# An antibody Fv against DMP19, mutant by mutant

The starting design is an antibody Fv that sits on a largely helical face of its target, a DNA mimic protein DMP19 C-terminal domain-containing protein from Bacillota. All structures and outcomes here come from computation, and none is measured in an experiment.

Target sequence, possibly one domain of the protein: MKVLVKKEKMENNEYYLWNRFIECLLNEEFGDDLSRIQKVAKHCFWYDAEMNSGGHSGYFECYSDENFDEIEKSLVNIGAEEYAKNFKIAIETGEKDDYIITDDKFGELTPVLTDIIRTYVMDNINEFFIIVG

Starting design: VH: QVQLQQSGPRLVRPSQTLSLTCAISGDSVSSSNLAWSWIRQSPSRGLEWLGRTYYQRSWRNDYAVSVKSRITVNPDTSRNQFTLQLNSVTPEDTALYYCARAWVYRGGGAFEYWGQGTLVTVSS VL: QSALTQPASVSGSPGQSITISCTGTSSLGRGFLGVTWYQQHPDKAPKVLLYYNSRRASGVSSRFSGSKSGNTASLTISGLQAEDQADYHCSSITVFGTMVFGGGTKLTVL

A model of the two together, with the target as the first chain:
Amino acid sequence: MKVLVKKEKMENNEYYLWNRFIECLLNEEFGDDLSRIQKVAKHCFWYDAEMNSGGHSGYFECYSDENFDEIEKSLVNIGAEEYAKNFKIAIETGEKDDYIITDDKFGELTPVLTDIIRTYVMDNINEFFIIVG
Amino acid sequence: QVQLQQSGPRLVRPSQTLSLTCAISGDSVSSSNLAWSWIRQSPSRGLEWLGRTYYQRSWRNDYAVSVKSRITVNPDTSRNQFTLQLNSVTPEDTALYYCARAWVYRGGGAFEYWGQGTLVTVSS
Amino acid sequence: QSALTQPASVSGSPGQSITISCTGTSSLGRGFLGVTWYQQHPDKAPKVLLYYNSRRASGVSSRFSGSKSGNTASLTISGLQAEDQADYHCSSITVFGTMVFGGGTKLTVL
Repeated sequence: MKVLVKKEKMENNEYYLWNRFIECLLNEEFGDDLSRIQKVAKHCFWYDAEMNSGGHSGYFECYSDENFDEIEKSLVNIGAEEYAKNFKIAIETGEKDDYIITDDKFGELTPVLTDIIRTYVMDNINEFFIIVG
Repeated sequence: QVQLQQSGPRLVRPSQTLSLTCAISGDSVSSSNLAWSWIRQSPSRGLEWLGRTYYQRSWRNDYAVSVKSRITVNPDTSRNQFTLQLNSVTPEDTALYYCARAWVYRGGGAFEYWGQGTLVTVSS
Repeated sequence: QSALTQPASVSGSPGQSITISCTGTSSLGRGFLGVTWYQQHPDKAPKVLLYYNSRRASGVSSRFSGSKSGNTASLTISGLQAEDQADYHCSSITVFGTMVFGGGTKLTVL
């Protein structure tokens, strides 16, 4: 489902919708039946969040039950193809070096994955929010 | 091998700017994947992260919401150091200030190296 | 205040095991990623004990162990010794990219 946002709140903070998106994911405000675009954004957001804390080993510990093909496809869908290639390498061979190479590659890629995700959400804003007022 | 050496005034008057410097040896302030933070500690608030600077394709900053309007953290690559500037201080900014180093993304944000600490008093 | 809550104090006798908790204070348990534990003796900077919930920093005794379940992380100290008397802090990175510390726990060894 979509979440209502007052136009007034957006005018005071250019990052309001991005922060609201994060809060909605944390509080499950989009509900149980996510749209395809919402699912893609959610998958990429949590991967990025874990990479910025614990790297690939942390992500795989926390998300061992995820369908990694769907995560890879989600990264491609938002335009993060180099991140998707790096993720696939992490799955296939990354454990051999405790993910050092693929973690370092994640830190080198441009633009920062967070920026790619934010652009995707903002380009599809009507899939997340209903702007009122 | 890695050492963080702090310097700066220990007494600052209300409404002035608190400025501290952290000199780095054994590392480079511009090393990719390393973040350079300021943290303070007081009896009433405990440990409080203030902000950081780091290089990832460009120089970046993150600041705690509580001080975001007053804080600046800057690298100085020529002297291999980074600085804290906290504007418009009040007695509530009295604390023991630390600089510290962490990885940006793989170390869980763990601060493995700390400066020696600088007790800063804000008083008239 | 802090999104991470710790007990203010815990105590134990030499040889016992004790556990210190660090709990997210909101429904945002997943909003706090990896938890780091620090030990701090008087007049010294904090020292990393554990990172990523359970990974020991270099040179840290195996008497220190950690876990995270839901929105609560735990530090366990087994075989308690007098030198373990210190303040213990938890910290984490939020999904908003900020760092937060718990309020700290004073451990007394009796």

Binder residues carry H: or L: for the heavy or light chain, and target residues have no prefix. Numbering is sequential along each chain.

At the centre, S53 hydrogen-bonds to the backbones of H:G108 and L:G34, with L:L33 and L:Y52 packed around it. L:V95 rests on a hydrophobic patch of I22, L26, F45 and W46, beside L:F96 on N19 and I22. L:R55 hydrogen-bonds to S57 and forms a salt bridge with E61. H:Y105 lies against N52 and G107, while H:R57 reaches T110 and the L109 backbone.

## The heavy-chain loops and the L26 patch

H:G109N, in CDR-H3, ranks about level with the start, which remains the current lead. The glycine only grazes S53, and the asparagine finds no lasting partner. The H:R57 bond to L109 and the L:R55 bridge to E61 disappear at no evident cost.

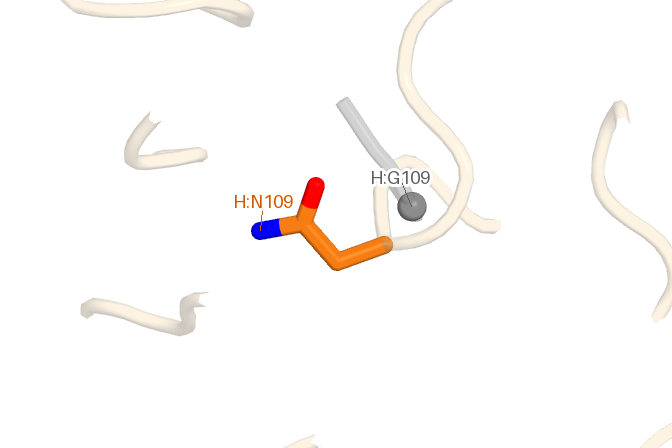
H:G109N, with the old residue gray and the new one orange; target residues, otherwise blue, are too distant to be drawn. Each close-up shows one of several predicted models, with close polar atoms joined by dashes; the discussion ignores those that don't recur across predictions.

The pair L:R30G and L:V95I is computed to be unfavorable. In the start, the arginine brushes W46 and the valine sits on the hydrophobic patch. The mutant cannot be placed reliably, so a looser CDR-L1 and crowding by the larger isoleucine both remain possible causes.

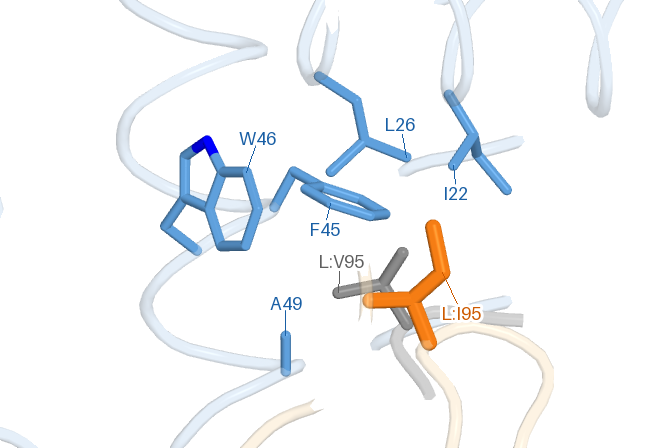
L:V95I with target residues I22, L26, F45, W46 and A49.

H:R57K, in CDR-H2, leaves predicted affinity essentially unchanged. Lysine keeps the charge but lets go of L109 and T110, while H:Q56 settles against V112 and H:R106 against D103. Either these contacts compensate, or the arginine contributes little.

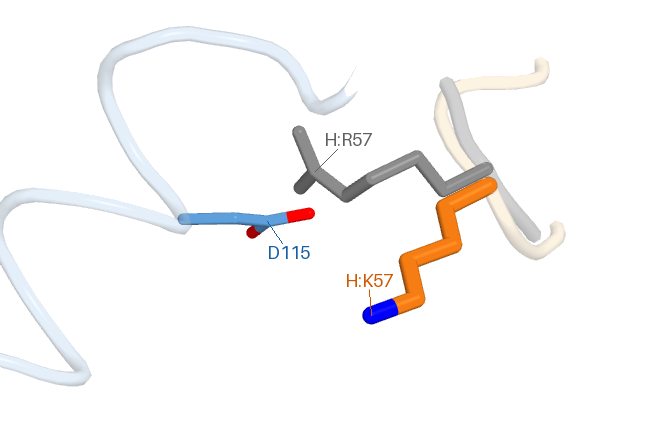
H:R57K near target D115, with the old binder laid onto the new pose.

H:V104I with L:L28D gives a predicted gain, and this mutant becomes the current lead. In CDR-H3, isoleucine extends the valine's light touch on N52 to M51 and S53. In CDR-L1, aspartate gives up the leucine's marginal contact with L26. A snugger CDR-H3 is plausible, but neither substitution is tested alone.

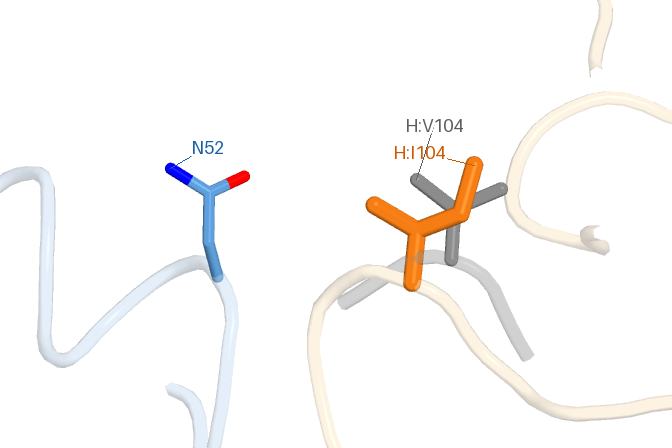
H:V104I beside target N52.

H:R57T ranks far better and joins those two substitutions in the current lead. Beforehand, the arginine lies against E108 and T110 and bonds to the E108 backbone. Threonine only skims T110, P111 and V112, and the new bonds appear in CDR-H3: H:Y105 hydrogen-bonds to D104, and the H:R106 backbone pairs with the backbones of M51 and S53. H:Y105 leaves N52 and F106, and L:R55 loses E61. A short side chain here may let CDR-H3 seat better than the long arginine or lysine allows.

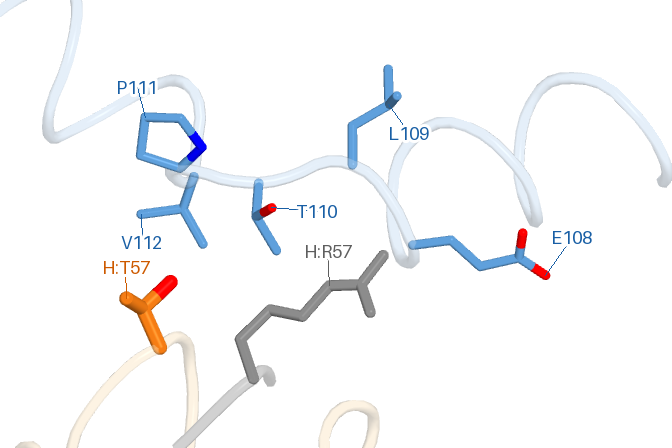
H:R57T along target residues E108 to V112.

## Around S53 and D103

With L:I93Y, in CDR-L3, predicted binding is much weaker than for the current lead. Isoleucine packs against S53, whereas tyrosine just reaches N52. H:Y105 trades its D104 bond for its earlier place on N52 and F106, and H:R106 loses its backbone bonds. The bulky ring probably disturbs the seating of CDR-H3.

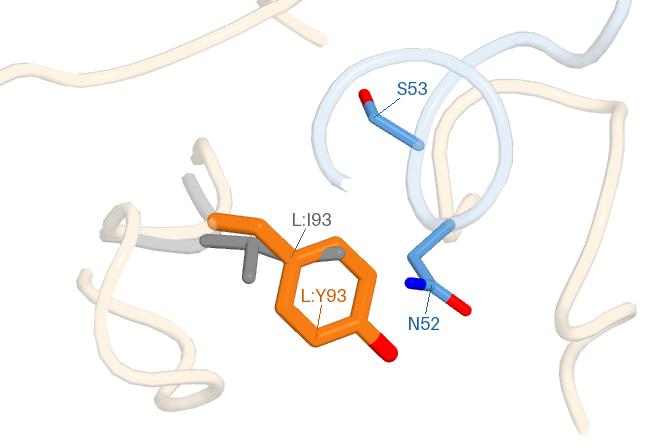
L:I93Y with target N52 and S53.

Combining H:R106Y and L:Y52H brings a large predicted loss. In the current lead, H:R106 adds packing and a salt bridge with D103 to its backbone bonds. L:Y52, in CDR-L2, hydrogen-bonds to E50 and covers S53, G54 and G58, where the glycines let a ring lie close. The mutant removes the arginine's charge and shortens that aromatic side chain, and it has no dependable pose.

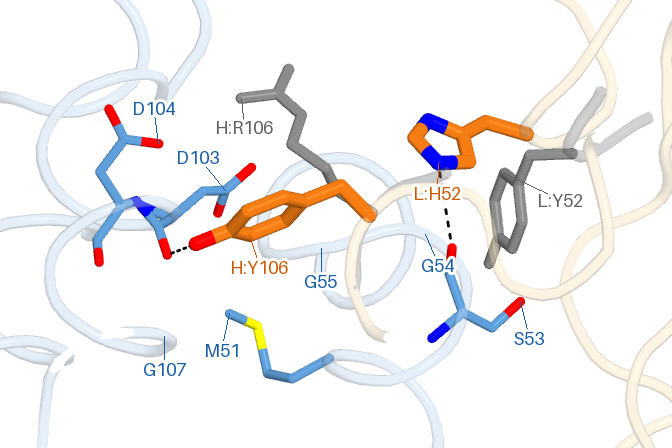
H:R106Y and L:Y52H, with target residues including M51, S53, G54 and D103.

H:R106F with H:G108T ranks far worse. Phenylalanine cannot pair with D103, and threonine adds a branched side chain where glycine brings its backbone against that of S53. Either could unseat the loop, but the mutant's placement is too uncertain to tell.

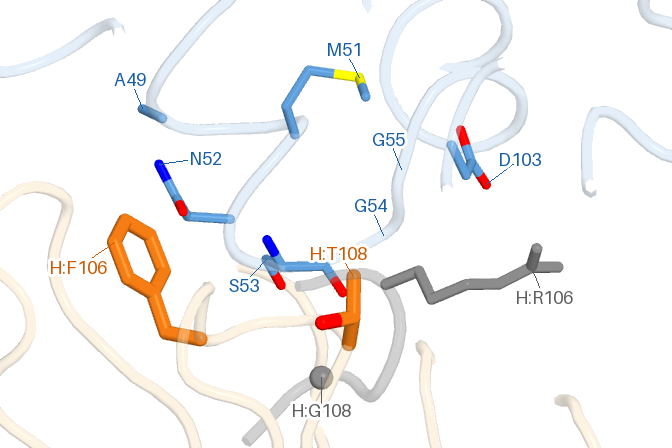
H:R106F and H:G108T laid onto the earlier pose, near target M51, S53 and D103.

For H:R106E plus L:V95W, predicted affinity is far lower. Glutamate would face D103 with a like charge, and tryptophan would need much more room than valine takes among I22, L26 and W46. Both are inferences from the current lead, since no reliable complex emerges.

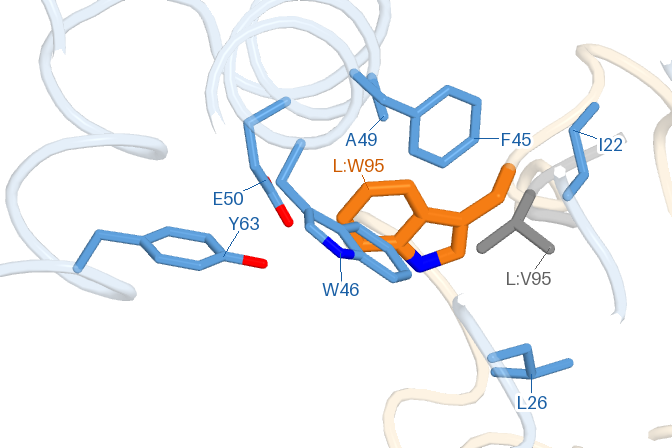
L:V95W laid onto the earlier pose, among target I22, L26, F45 and W46.

H:I104N is a predicted loss. Where isoleucine lightly touches N52, asparagine hydrogen-bonds to the G107 backbone, and the pose shifts. L:R55 gains a bridge to D103, but H:Y105 loses D104 and G107, and H:R106 loses its bond to M51. The new polar contacts seem not to repay what they displace.

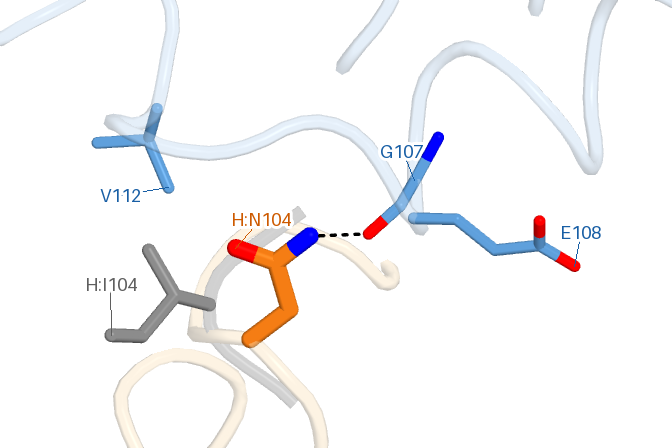
H:I104N with target G107, E108 and V112, the old binder laid onto the new pose.

H:R106Y alone is computed to be strongly unfavorable, and its pose is unresolved. This substitution is therefore enough to account for the result with L:Y52H, whose own effect stays unknown. Tyrosine could in principle make the same backbone bonds, which suggests that the arginine's hold on D103 helps keep the loop in place.

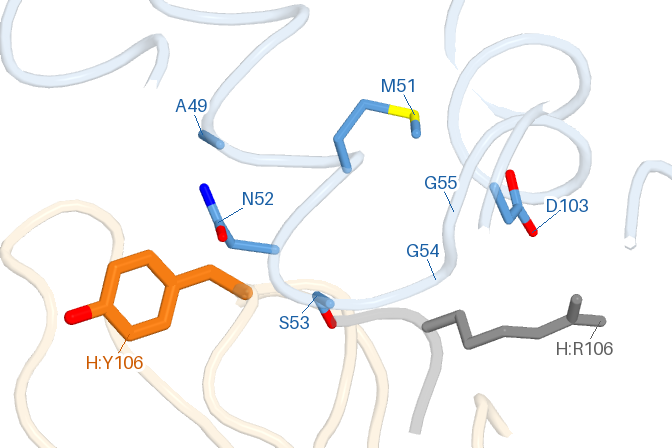
H:R106Y laid onto the earlier pose, beside target M51, S53 and D103.

L:Y52Q together with L:F96R makes predicted binding much weaker. One ring is removed from S53, G54 and G58, and the other from I22 and E23. Arginine might pair with E23, but no trustworthy pose shows it. Flexible polar side chains probably replace this packing poorly, although the two effects cannot be separated.

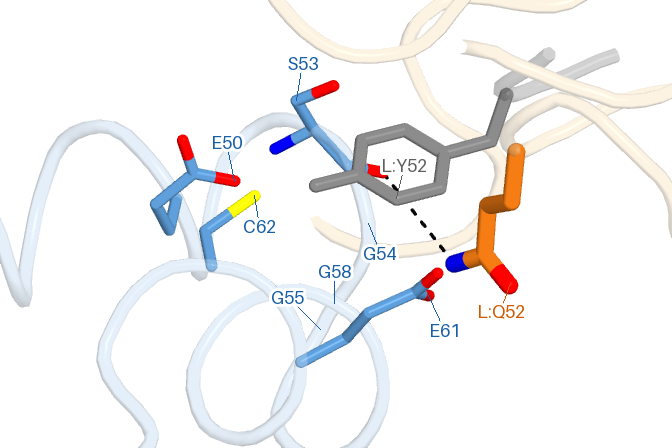
L:Y52Q with target residues including E50, S53, G54 and G58.

## CDR-L1 beside E28 and W46

L:R30A produces a large predicted loss. In the current lead, the arginine forms a salt bridge with E28 and lies against W46, despite the positive K42 nearby. Alanine holds no steady contact, the pose shifts, and the H:Y105 bond to D104 and the H:R106 backbone bonds are lost. This light-chain arginine appears to help position the whole Fv.

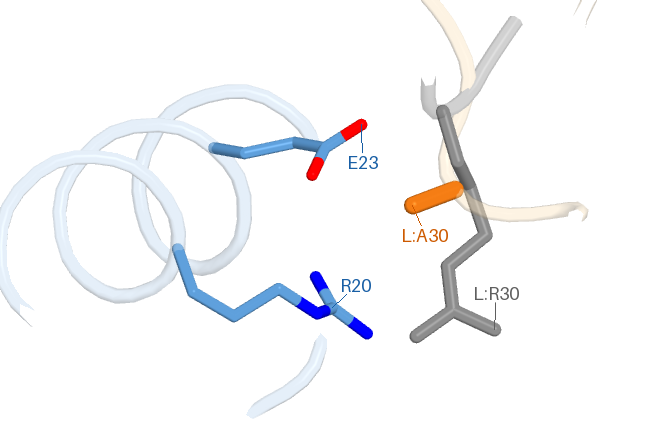
L:R30A near target R20 and E23, with the old binder laid onto the new pose.

The mutant carrying L:R30I and L:G34P ranks far worse. Isoleucine cannot bridge to E28, and proline restricts the backbone where glycine sits at the edge of S53. With no credible pose, the share of each is unclear.

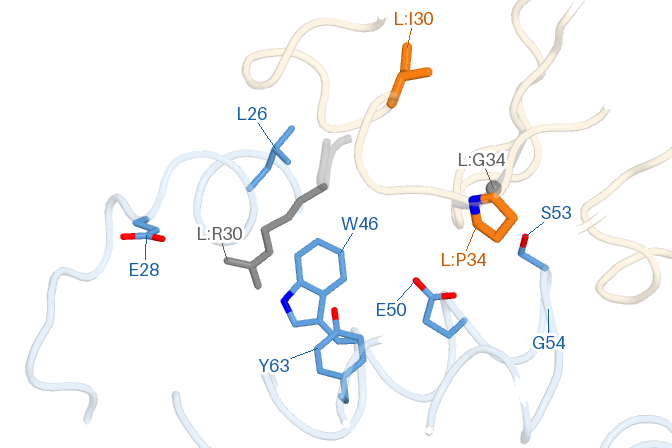
L:R30I and L:G34P laid onto the earlier pose, near target E28, W46 and S53.

Pairing L:R30I with L:R55Q lowers predicted affinity sharply. Isoleucine keeps neither E28 nor W46, and the Fv adopts a different pose. L:R55 hydrogen-bonds to S57 and the G54 backbone in the current lead, whereas the glutamine ends up against W46. That contact probably reflects the displaced binder more than a useful new fit.

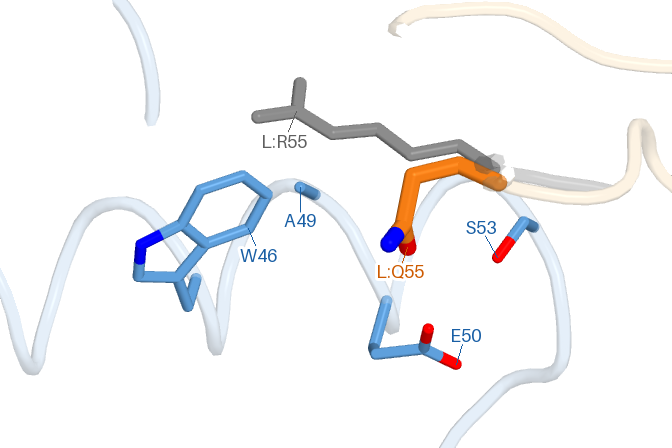
L:R55Q with target W46, A49, E50 and S53, the old binder laid onto the new pose.

## CDR-H2 along T110 to R118

H:T57R with H:I104G is computed to be highly unfavorable. The long arginine returns beside T110, and glycine removes the side chain next to N52, perhaps loosening CDR-H3. The complex cannot be modelled with confidence. The result agrees with the earlier preference for threonine but does not isolate the glycine's effect.

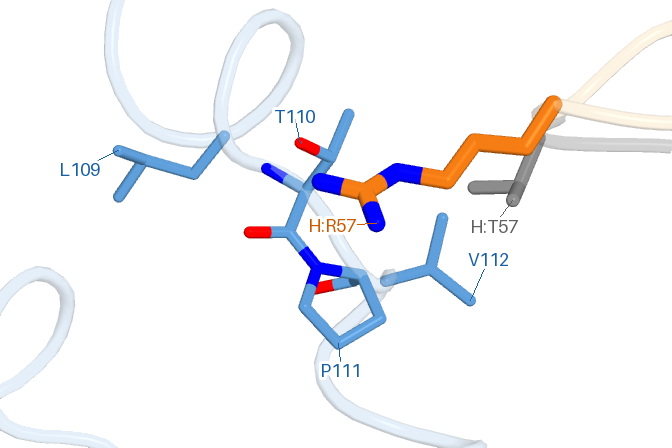
H:T57R laid onto the earlier pose, along target L109 to V112.

With H:R60G, predicted binding is far weaker. The arginine forms a salt bridge with D115, close to the like charge of R118, while glycine makes no stable contact. H:Y105 again loses its D104 bond and H:R106 its backbone bonds, so this outlying bridge may brace the centre of the interface.

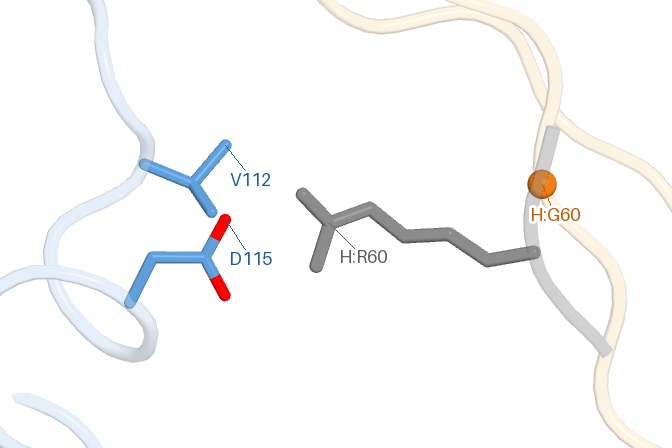
H:R60G with target V112 and D115.

## The whole interface

The best design of the series carries H:R57T, H:V104I and L:L28D. It ranks far better than the start, and its interface is predicted with moderate confidence.

Final design: VH: QVQLQQSGPRLVRPSQTLSLTCAISGDSVSSSNLAWSWIRQSPSRGLEWLGRTYYQTSWRNDYAVSVKSRITVNPDTSRNQFTLQLNSVTPEDTALYYCARAWIYRGGGAFEYWGQGTLVTVSS VL: QSALTQPASVSGSPGQSITISCTGTSSDGRGFLGVTWYQQHPDKAPKVLLYYNSRRASGVSSRFSGSKSGNTASLTISGLQAEDQADYHCSSITVFGTMVFGGGTKLTVL

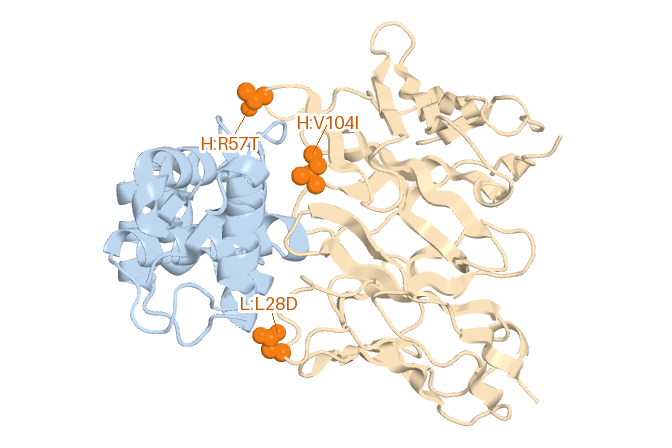
The final complex, with the target pale blue, the binder pale orange and the side chains that differ from the start as orange spheres.

The predictions favor a binder that lays the backbone of H:R106, H:G107 and H:G108 against S53, with H:R106 also bonding to M51 and H:Y105 to D104. They favor arginines facing the target's acidic residues: H:R106 at D103, L:R30 at E28 and H:R60 at D115. Each of these, replaced alone, gives a large predicted loss.

Around them, the preferred design has aliphatic side chains at L:I93 and H:I104 and a short one at H:T57. It also keeps compact L:V95 on the hydrophobic patch, the rings of L:Y52 and L:F96, and L:R55 at G54 and S57, though the evidence for these comes only from paired substitutions. The predictions argue against adding a bulky ring at L:I93, removing the charge of the anchoring arginines, or accepting a new hydrogen bond that costs CDR-H3 its seat on the target.